# Side-chain replacements in a minibinder against ribosomal protein uL22

Target, large ribosomal subunit protein uL22 from the Microgenomates group: MLIKAEQKFIRMSSTKLRFVANSIRKMDPERAIAYLEYLPKRAAMPLVKTIKQALANARNNLKLTDNLVIRELSVGEGPRYKRGMAASKGQYHPIVKKTAHIRVILETVEQKKGGKRWDKKLTQSVSEQA

Starting binder, 81 residues: SKELEEIFYEMIRYMGIDSPKDIKKLRKALKELKKRAKELSFKEMFKEFTRIIKKVDPEIDDDDVSLMFVVFLFMIDLENQ

Backbone model:
Amino acid sequence: MLIKAEQKFIRMSSTKLRFVANSIRKMDPERAIAYLEYLPKRAAMPLVKTIKQALANARNNLKLTDNLVIRELSVGEGPRYKRGMAASKGQYHPIVKKTAHIRVILETVEQKKGGKRWDKKLTQSVSEQA
Amino acid sequence: SKELEEIFYEMIRYMGIDSPKDIKKLRKALKELKKRAKELSFKEMFKEFTRIIKKVDPEIDDDDVSLMFVVFLFMIDLENQ
Repeated sequence: MLIKAEQKFIRMSSTKLRFVANSIRKMDPERAIAYLEYLPKRAAMPLVKTIKQALANARNNLKLTDNLVIRELSVGEGPRYKRGMAASKGQYHPIVKKTAHIRVILETVEQKKGGKRWDKKLTQSVSEQA
Repeated sequence: SKELEEIFYEMIRYMGIDSPKDIKKLRKALKELKKRAKELSFKEMFKEFTRIIKKVDPEIDDDDVSLMFVVFLFMIDLENQ
């Protein structure tokens, strides 16, 4: 069973988001959220939002509570737009702003994978995570 | 995994740290940080990670350091599974 969520027109570089997305693609979705939310900056929050939406869709609409894996986590390039800055020399100085799209597809699995060691270590150390 | 390590250092270079000398310094320092990870909290790991990156590039964007740290954690986490 597949559960989908998307977030479009995110005002952030798709290249930067894709580095993160590529690194978490094989990780348990709840563990990925835990790492992403712990950051003191909000740079990865669009990924968190999209994964949480997929988990909520699974829980609320399909009554699925666990045994979900990431089947697809892709970041696409969205439209670019210009943002002008007033120039002291009377010229318009355009700044190109990039956007991104995030697609998350979760898949149900028959049996829960792995141990729970990473949940225990999220607030203390990452060296024993598995 | 080698794939995550490649992603991590590709990200590092994309964000402006691309000299071979600086990459070598980062590899050494981050290997030592990984060894200490068992005794450090998440917050302590981030603080040490940030110090290491800023020693090589003091003017790096804080948001970029945060993204680097997330990928670094994933790299360590999956290598230990």

The site lay mainly on target helices. The binder's first helix rested against target Thr15, Lys16, Phe19, Asn22 and Ser23. Its fourth crossed a largely nonpolar surface including target Val20, Met27, Tyr35 and Leu39, flanked by Lys16 and Arg31, and its third reached target Tyr38 and Pro40. All structures and binding outcomes here came from computational prediction, not measurement.

## 1. Binder position 74

Valine in place of Phe74, in the fourth helix, was computed to be favorable. The ring had contacted target Ser23, Ile24, Met27, Tyr35 and Leu36; valine gave up Ile24 and Leu36. A smaller side chain may have let the helix settle more comfortably. This variant became the baseline.

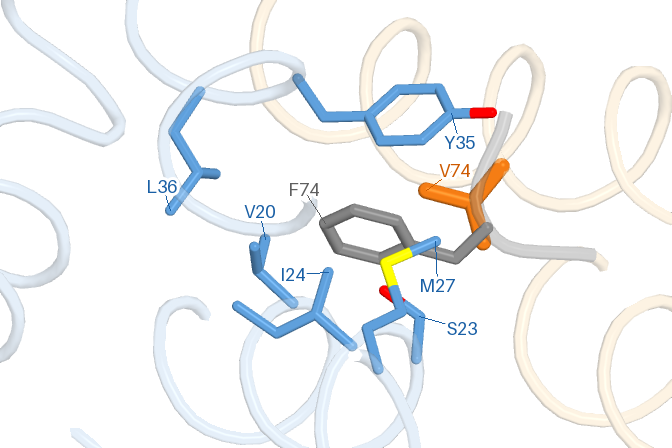
Valine in place of Phe74 near target Ser23, Met27 and Tyr35, with the old side chain gray, the new one orange and target residues blue. Each close-up shows one of several predicted models, with close polar atoms joined by dashes; only those that persist from model to model count as bonds in the text.

## 2. Binder positions 40, 41, 78 and 81

Glutamine in place of Leu40, threonine in place of Ser41, and glutamates in place of Leu78 and Gln81 were together computed to be neutral. Of the original residues, only Gln81 had even grazed the target, at Arg31, and no replacement made a lasting contact. The baseline stayed.

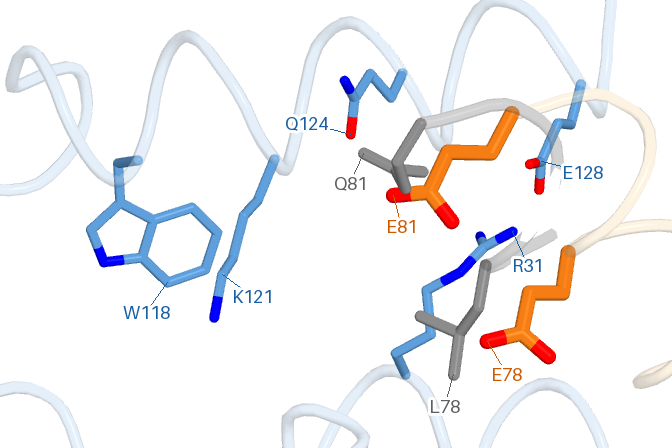
Glutamates in place of Gln81 and Leu78, with target Arg31, Trp118 and Lys121.

## 3. Binder position 10

Glutamine in place of Glu10 made little computed difference and was not kept. Both lay against target Phe19 from the first helix, suggesting that this contact did not need a charge.

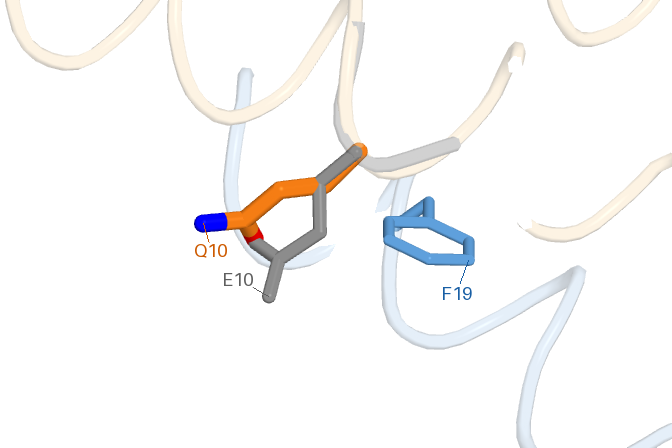
Glutamine in place of Glu10 beside target Phe19.

## 4. Binder positions 66 and 77

A variant with lysine in place of Ser66 and glutamate in place of Asp77 was computed to be unfavorable and was dropped. Glutamate preserved the salt bridge to target Arg31 and hydrogen bond to Tyr35. Serine had skimmed target Ala43, whereas lysine approached target Lys41. Repulsion was plausible in this pose, though neither replacement was tested alone.

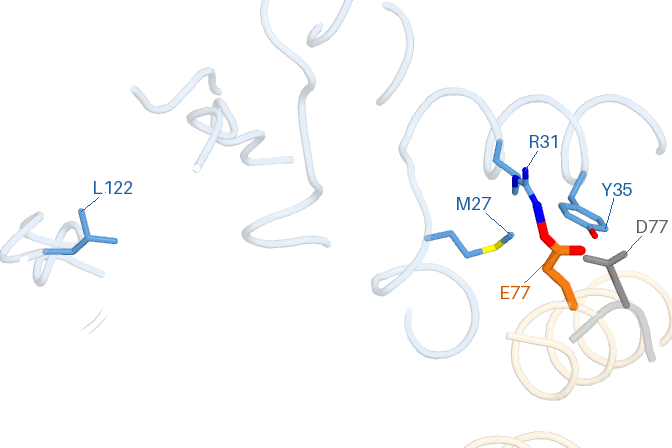
Glutamate in place of Asp77 near target Met27, Arg31 and Tyr35.

## 5. Binder position 14

Leucine in place of Tyr14 was computed to be strongly unfavorable. It retained target Thr15 and Phe19 but lost Lys16, whose long side chain an aromatic ring can probably cover better. Binder Ile7 also left target Asn22, while binder Val70 gained target Val20. Tyrosine stayed.

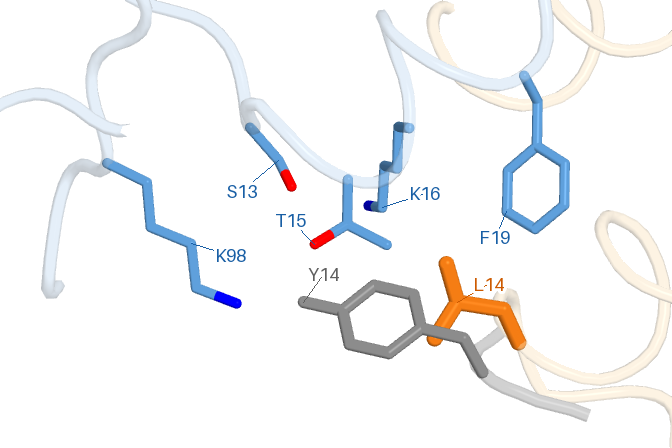
Leucine in place of Tyr14 near target Thr15, Lys16 and Phe19.

## 6. Binder positions 42, 46, 67 and 77

Methionines in place of Phe42 and Leu67, lysine in place of Phe46 and glutamate in place of Asp77 were jointly computed to be favorable, and formed the new baseline.

In the third helix, Met42 maintained contact with target Tyr38, while Lys46 surrendered the old contact with target Pro40 and only brushed Tyr38. Met67 kept target Lys16 and Val20 and exchanged Ala43 for Leu39 and Pro40, a nonpolar patch that may suit its flexible chain. Glu77 retained the polar bonds and added target Met27. Binder Asp63 and Val70 gained target Pro40 and Tyr38, respectively, while binder Asp64 stopped packing against target Lys16. Credit belonged to the combination.

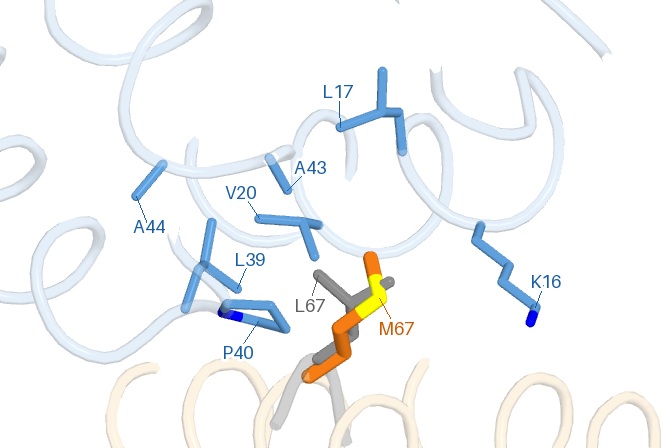
Methionine in place of Leu67 among target Lys16, Val20, Leu39 and Pro40.

## 7. Binder positions 3 and 71

With lysine in place of Glu3 and alanine in place of Val71, the computed outcome was strongly unfavorable, and the baseline stood. Position 3 lost a marginal contact with target Lys26. Valine had nestled against target Val20 and Ser23, but alanine scarcely reached Ser23. Lost packing and the reversed charge could each have contributed.

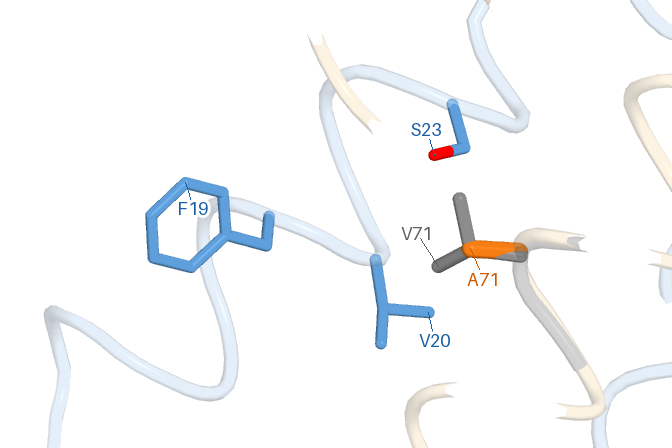
Alanine in place of Val71 near target Val20 and Ser23.

## 8. Binder position 7

Glutamine in place of Ile7 was computed to be neutral and was not adopted. Contacts with target Phe19 and Asn22 became faint, and binder Glu10 slipped off Phe19, so this packing appeared dispensable.

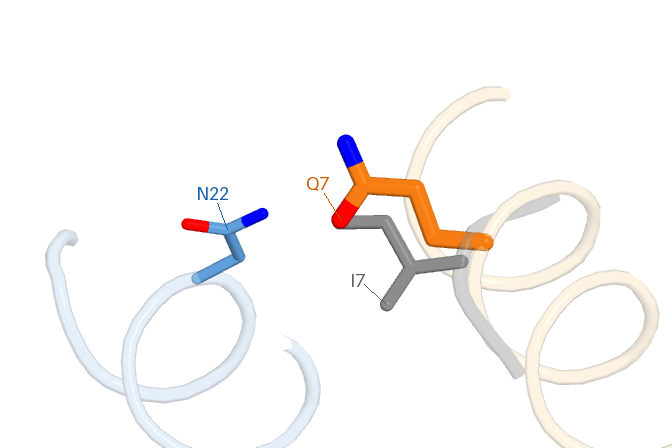
Glutamine in place of Ile7 near target Asn22, with the old binder superposed on the new pose.

## 9. Binder position 4

The computed outcome hardly moved with tyrosine in place of Leu4. Leucine had rested on target Ser23; the ring merely grazed Ser23 and Lys26. Binder Ile7 picked up Ser23, perhaps compensating. Leucine remained.

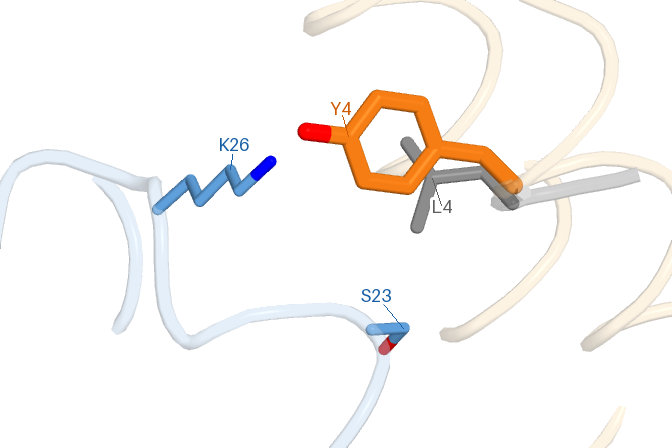
Tyrosine in place of Leu4 near target Ser23 and Lys26, with the old binder superposed on the new pose.

## 10. Binder positions 67, 71, 74 and 77

Tryptophan in place of Met67, histidines in place of Val71 and Val74, and asparagine in place of Glu77 were computed to be highly unfavorable together. No reliable binding arrangement emerged, and the variant was discarded. Bulky rings may have crowded the surface around target Val20 and Ser23, while asparagine removed the charge facing target Arg31.

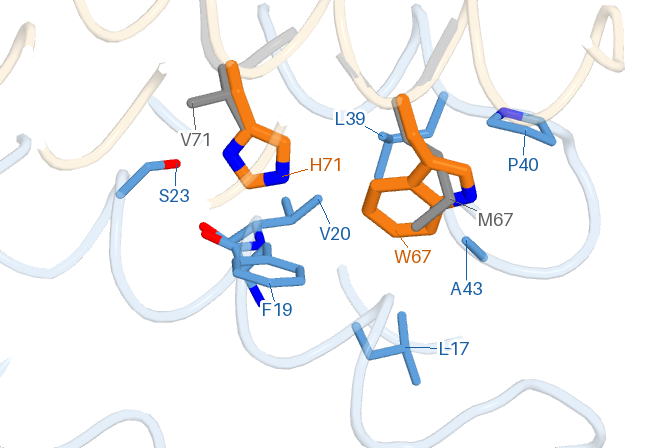
Tryptophan in place of Met67 and histidine in place of Val71 near target Val20, Ser23 and Leu39, superposed on the earlier pose.

## 11. Binder positions 66 and 73

Pairing lysine in place of Ser66 with valine in place of Leu73 was computed to be favorable, and both entered the baseline. Like their predecessors, they contacted target Pro40 and Tyr35, respectively. Binder Met42 gained target Tyr35 and binder Phe69 gained target Tyr38, suggesting closer seating. Unlike in variant 4, Lys66 showed no close approach to target Lys41, so its effect may have depended on its surroundings.

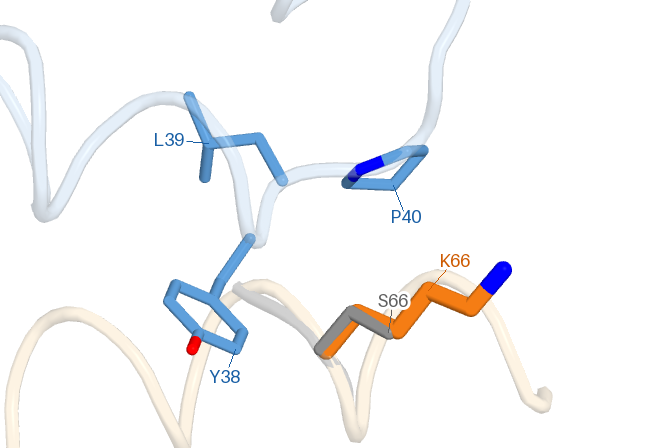
Lysine in place of Ser66 near target Tyr38, Leu39 and Pro40, with the old binder superposed on the new pose.

## 12. Binder position 67

Glutamate in place of Met67 was computed to be strongly unfavorable, leaving the binder's placement uncertain. Methionine, which stayed, lay among target Met12, Lys16, Leu17, Leu39 and Pro40. Burying a carboxylate in such nonpolar surroundings was probably costly despite the nearby lysine.

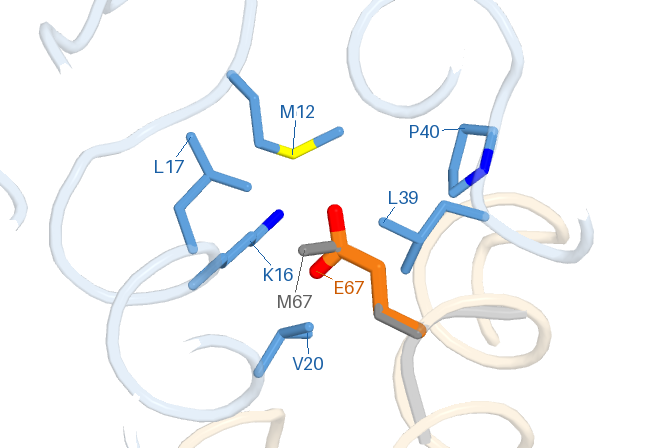
Glutamate in place of Met67 among target Met12, Lys16, Leu17 and Leu39, superposed on the earlier pose.

## 13. Binder positions 10, 14, 66 and 69

This variant carried proline in place of Glu10, alanine in place of Tyr14, arginine in place of Lys66 and lysine in place of Phe69. It was computed to be highly unfavorable, had no dependable pose and was dropped. The rings contacting target Thr15, Lys16, Phe19 and Tyr38 were gone, and proline could have disrupted the first helix; their separate effects were unresolved.

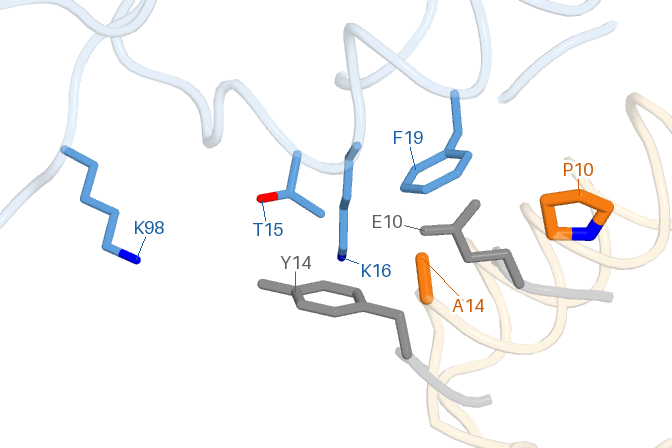
Alanine in place of Tyr14 and proline in place of Glu10, with target Thr15, Lys16 and Phe19.

## 14. Binder position 38

Tyrosine in place of Lys38, in the binder's second helix, was computed to be neutral. Neither residue consistently touched the target, and the baseline was unchanged.

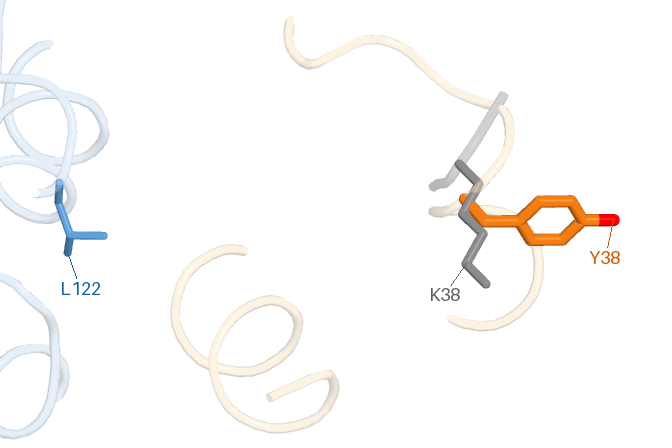
Tyrosine in place of binder Lys38, with target Leu122.

## 15. Binder positions 70 and 77

Methionine in place of Val70 with leucine in place of Glu77 was computed to be very unfavorable and was set aside. The complex could not be modelled with confidence. Methionine may have overfilled valine's space against target Tyr38 and Leu39, and leucine could not form glutamate's polar bonds to target Arg31 and Tyr35.

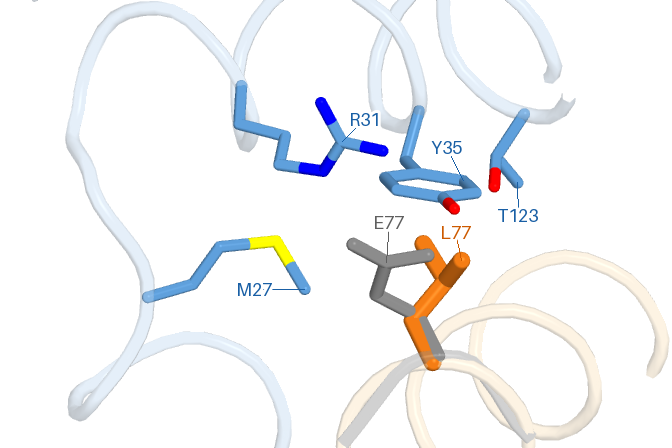
Leucine in place of Glu77 near target Arg31 and Tyr35, superposed on the earlier pose.

## 16. Binder position 77

Aspartate in place of Glu77 produced no appreciable computed change. It preserved packing against target Met27, Arg31 and Tyr35, along with the salt bridge and hydrogen bond, so either acid appeared long enough. Glutamate remained.

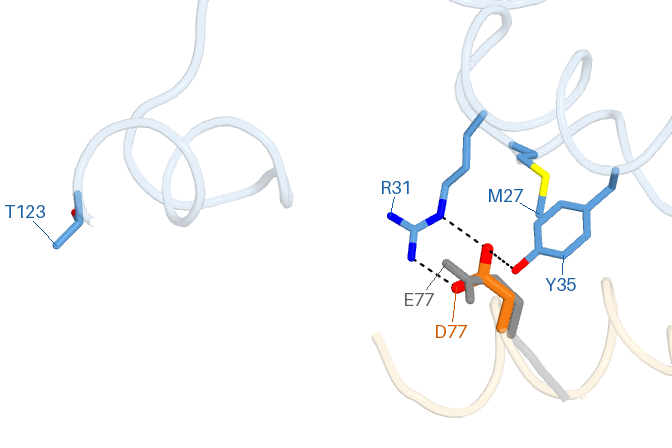
Aspartate in place of Glu77 near target Met27, Arg31 and Tyr35.

## 17. Binder positions 7, 10, 73 and 74

Methionine in place of Ile7, arginine in place of Glu10, leucine in place of Val73 and phenylalanine in place of Val74 were collectively computed to be strongly unfavorable. The pose became uncertain and the baseline stood. Restoring both larger residues beside target Tyr35 may have caused crowding, although the first-helix replacements facing target Asn22 and Phe19 could also have contributed.

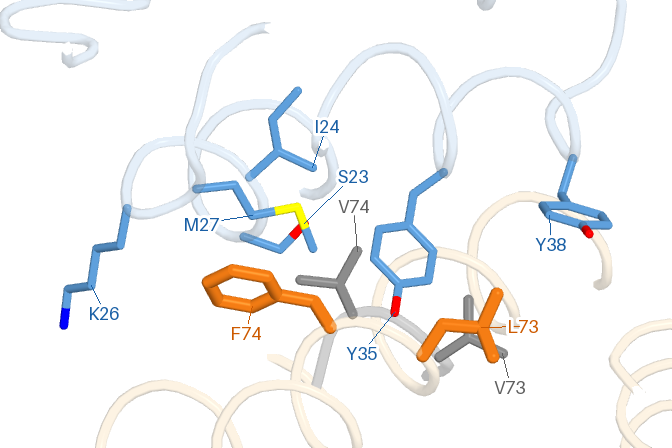
Phenylalanine in place of Val74 and leucine in place of Val73, with target Ser23, Met27 and Tyr35.

## 18. Binder position 77

Lysine in place of Glu77 was computed to be highly unfavorable and was not kept. No trustworthy pose remained, probably because the salt bridge to target Arg31 gave way to repulsion.

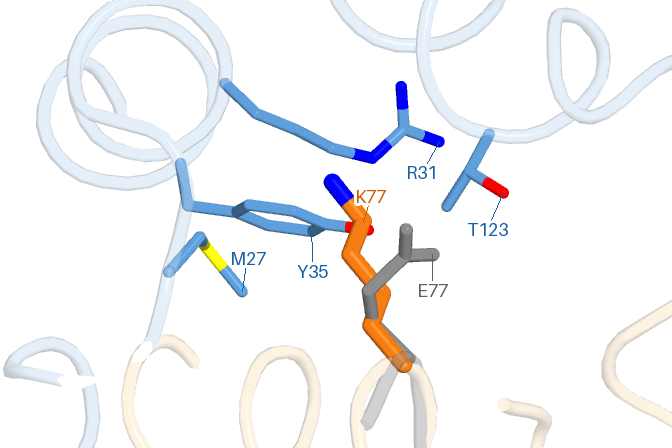
Lysine in place of Glu77 near target Arg31 and Tyr35, superposed on the earlier pose.

## The resulting design

The best design was variant 11: SKELEEIFYEMIRYMGIDSPKDIKKLRKALKELKKRAKELSMKEMKKEFTRIIKKVDPEIDDDDVKMMFVVFVVMIELENQ

It carried Met42, Lys46, Lys66, Met67, Val73, Val74 and Glu77. It was computed to be far more favorable than the start, with a confidently predicted interface.

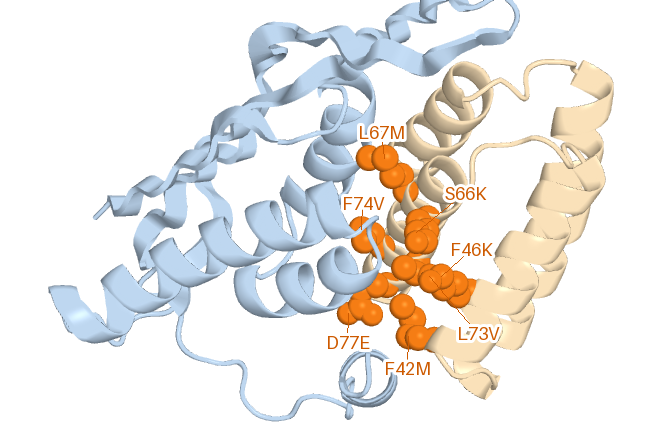
The final complex, with the target pale blue, the binder pale orange and side chains differing from the start as orange spheres.

## What the target wants from a binder

The predictions favored an interface carried by the binder's fourth helix, with support from its first. Single replacements gave the clearest guidance: a nonpolar chain such as methionine at 67 among target Met12, Leu17 and Leu39; compact valine at 74 against target Ser23, Met27 and Tyr35; either acid at 77 facing target Arg31 and Tyr35; and tyrosine at 14 across target Thr15, Lys16 and Phe19. Combined replacements more tentatively supported valines at 70, 71 and 73. Binder positions 4, 7, 10 and 38 tolerated the single replacements tried.

The predictions argued against an acid at 67, a positive charge at 77, trading the ring at 14 for leucine, and added bulk along the fourth helix's contact face.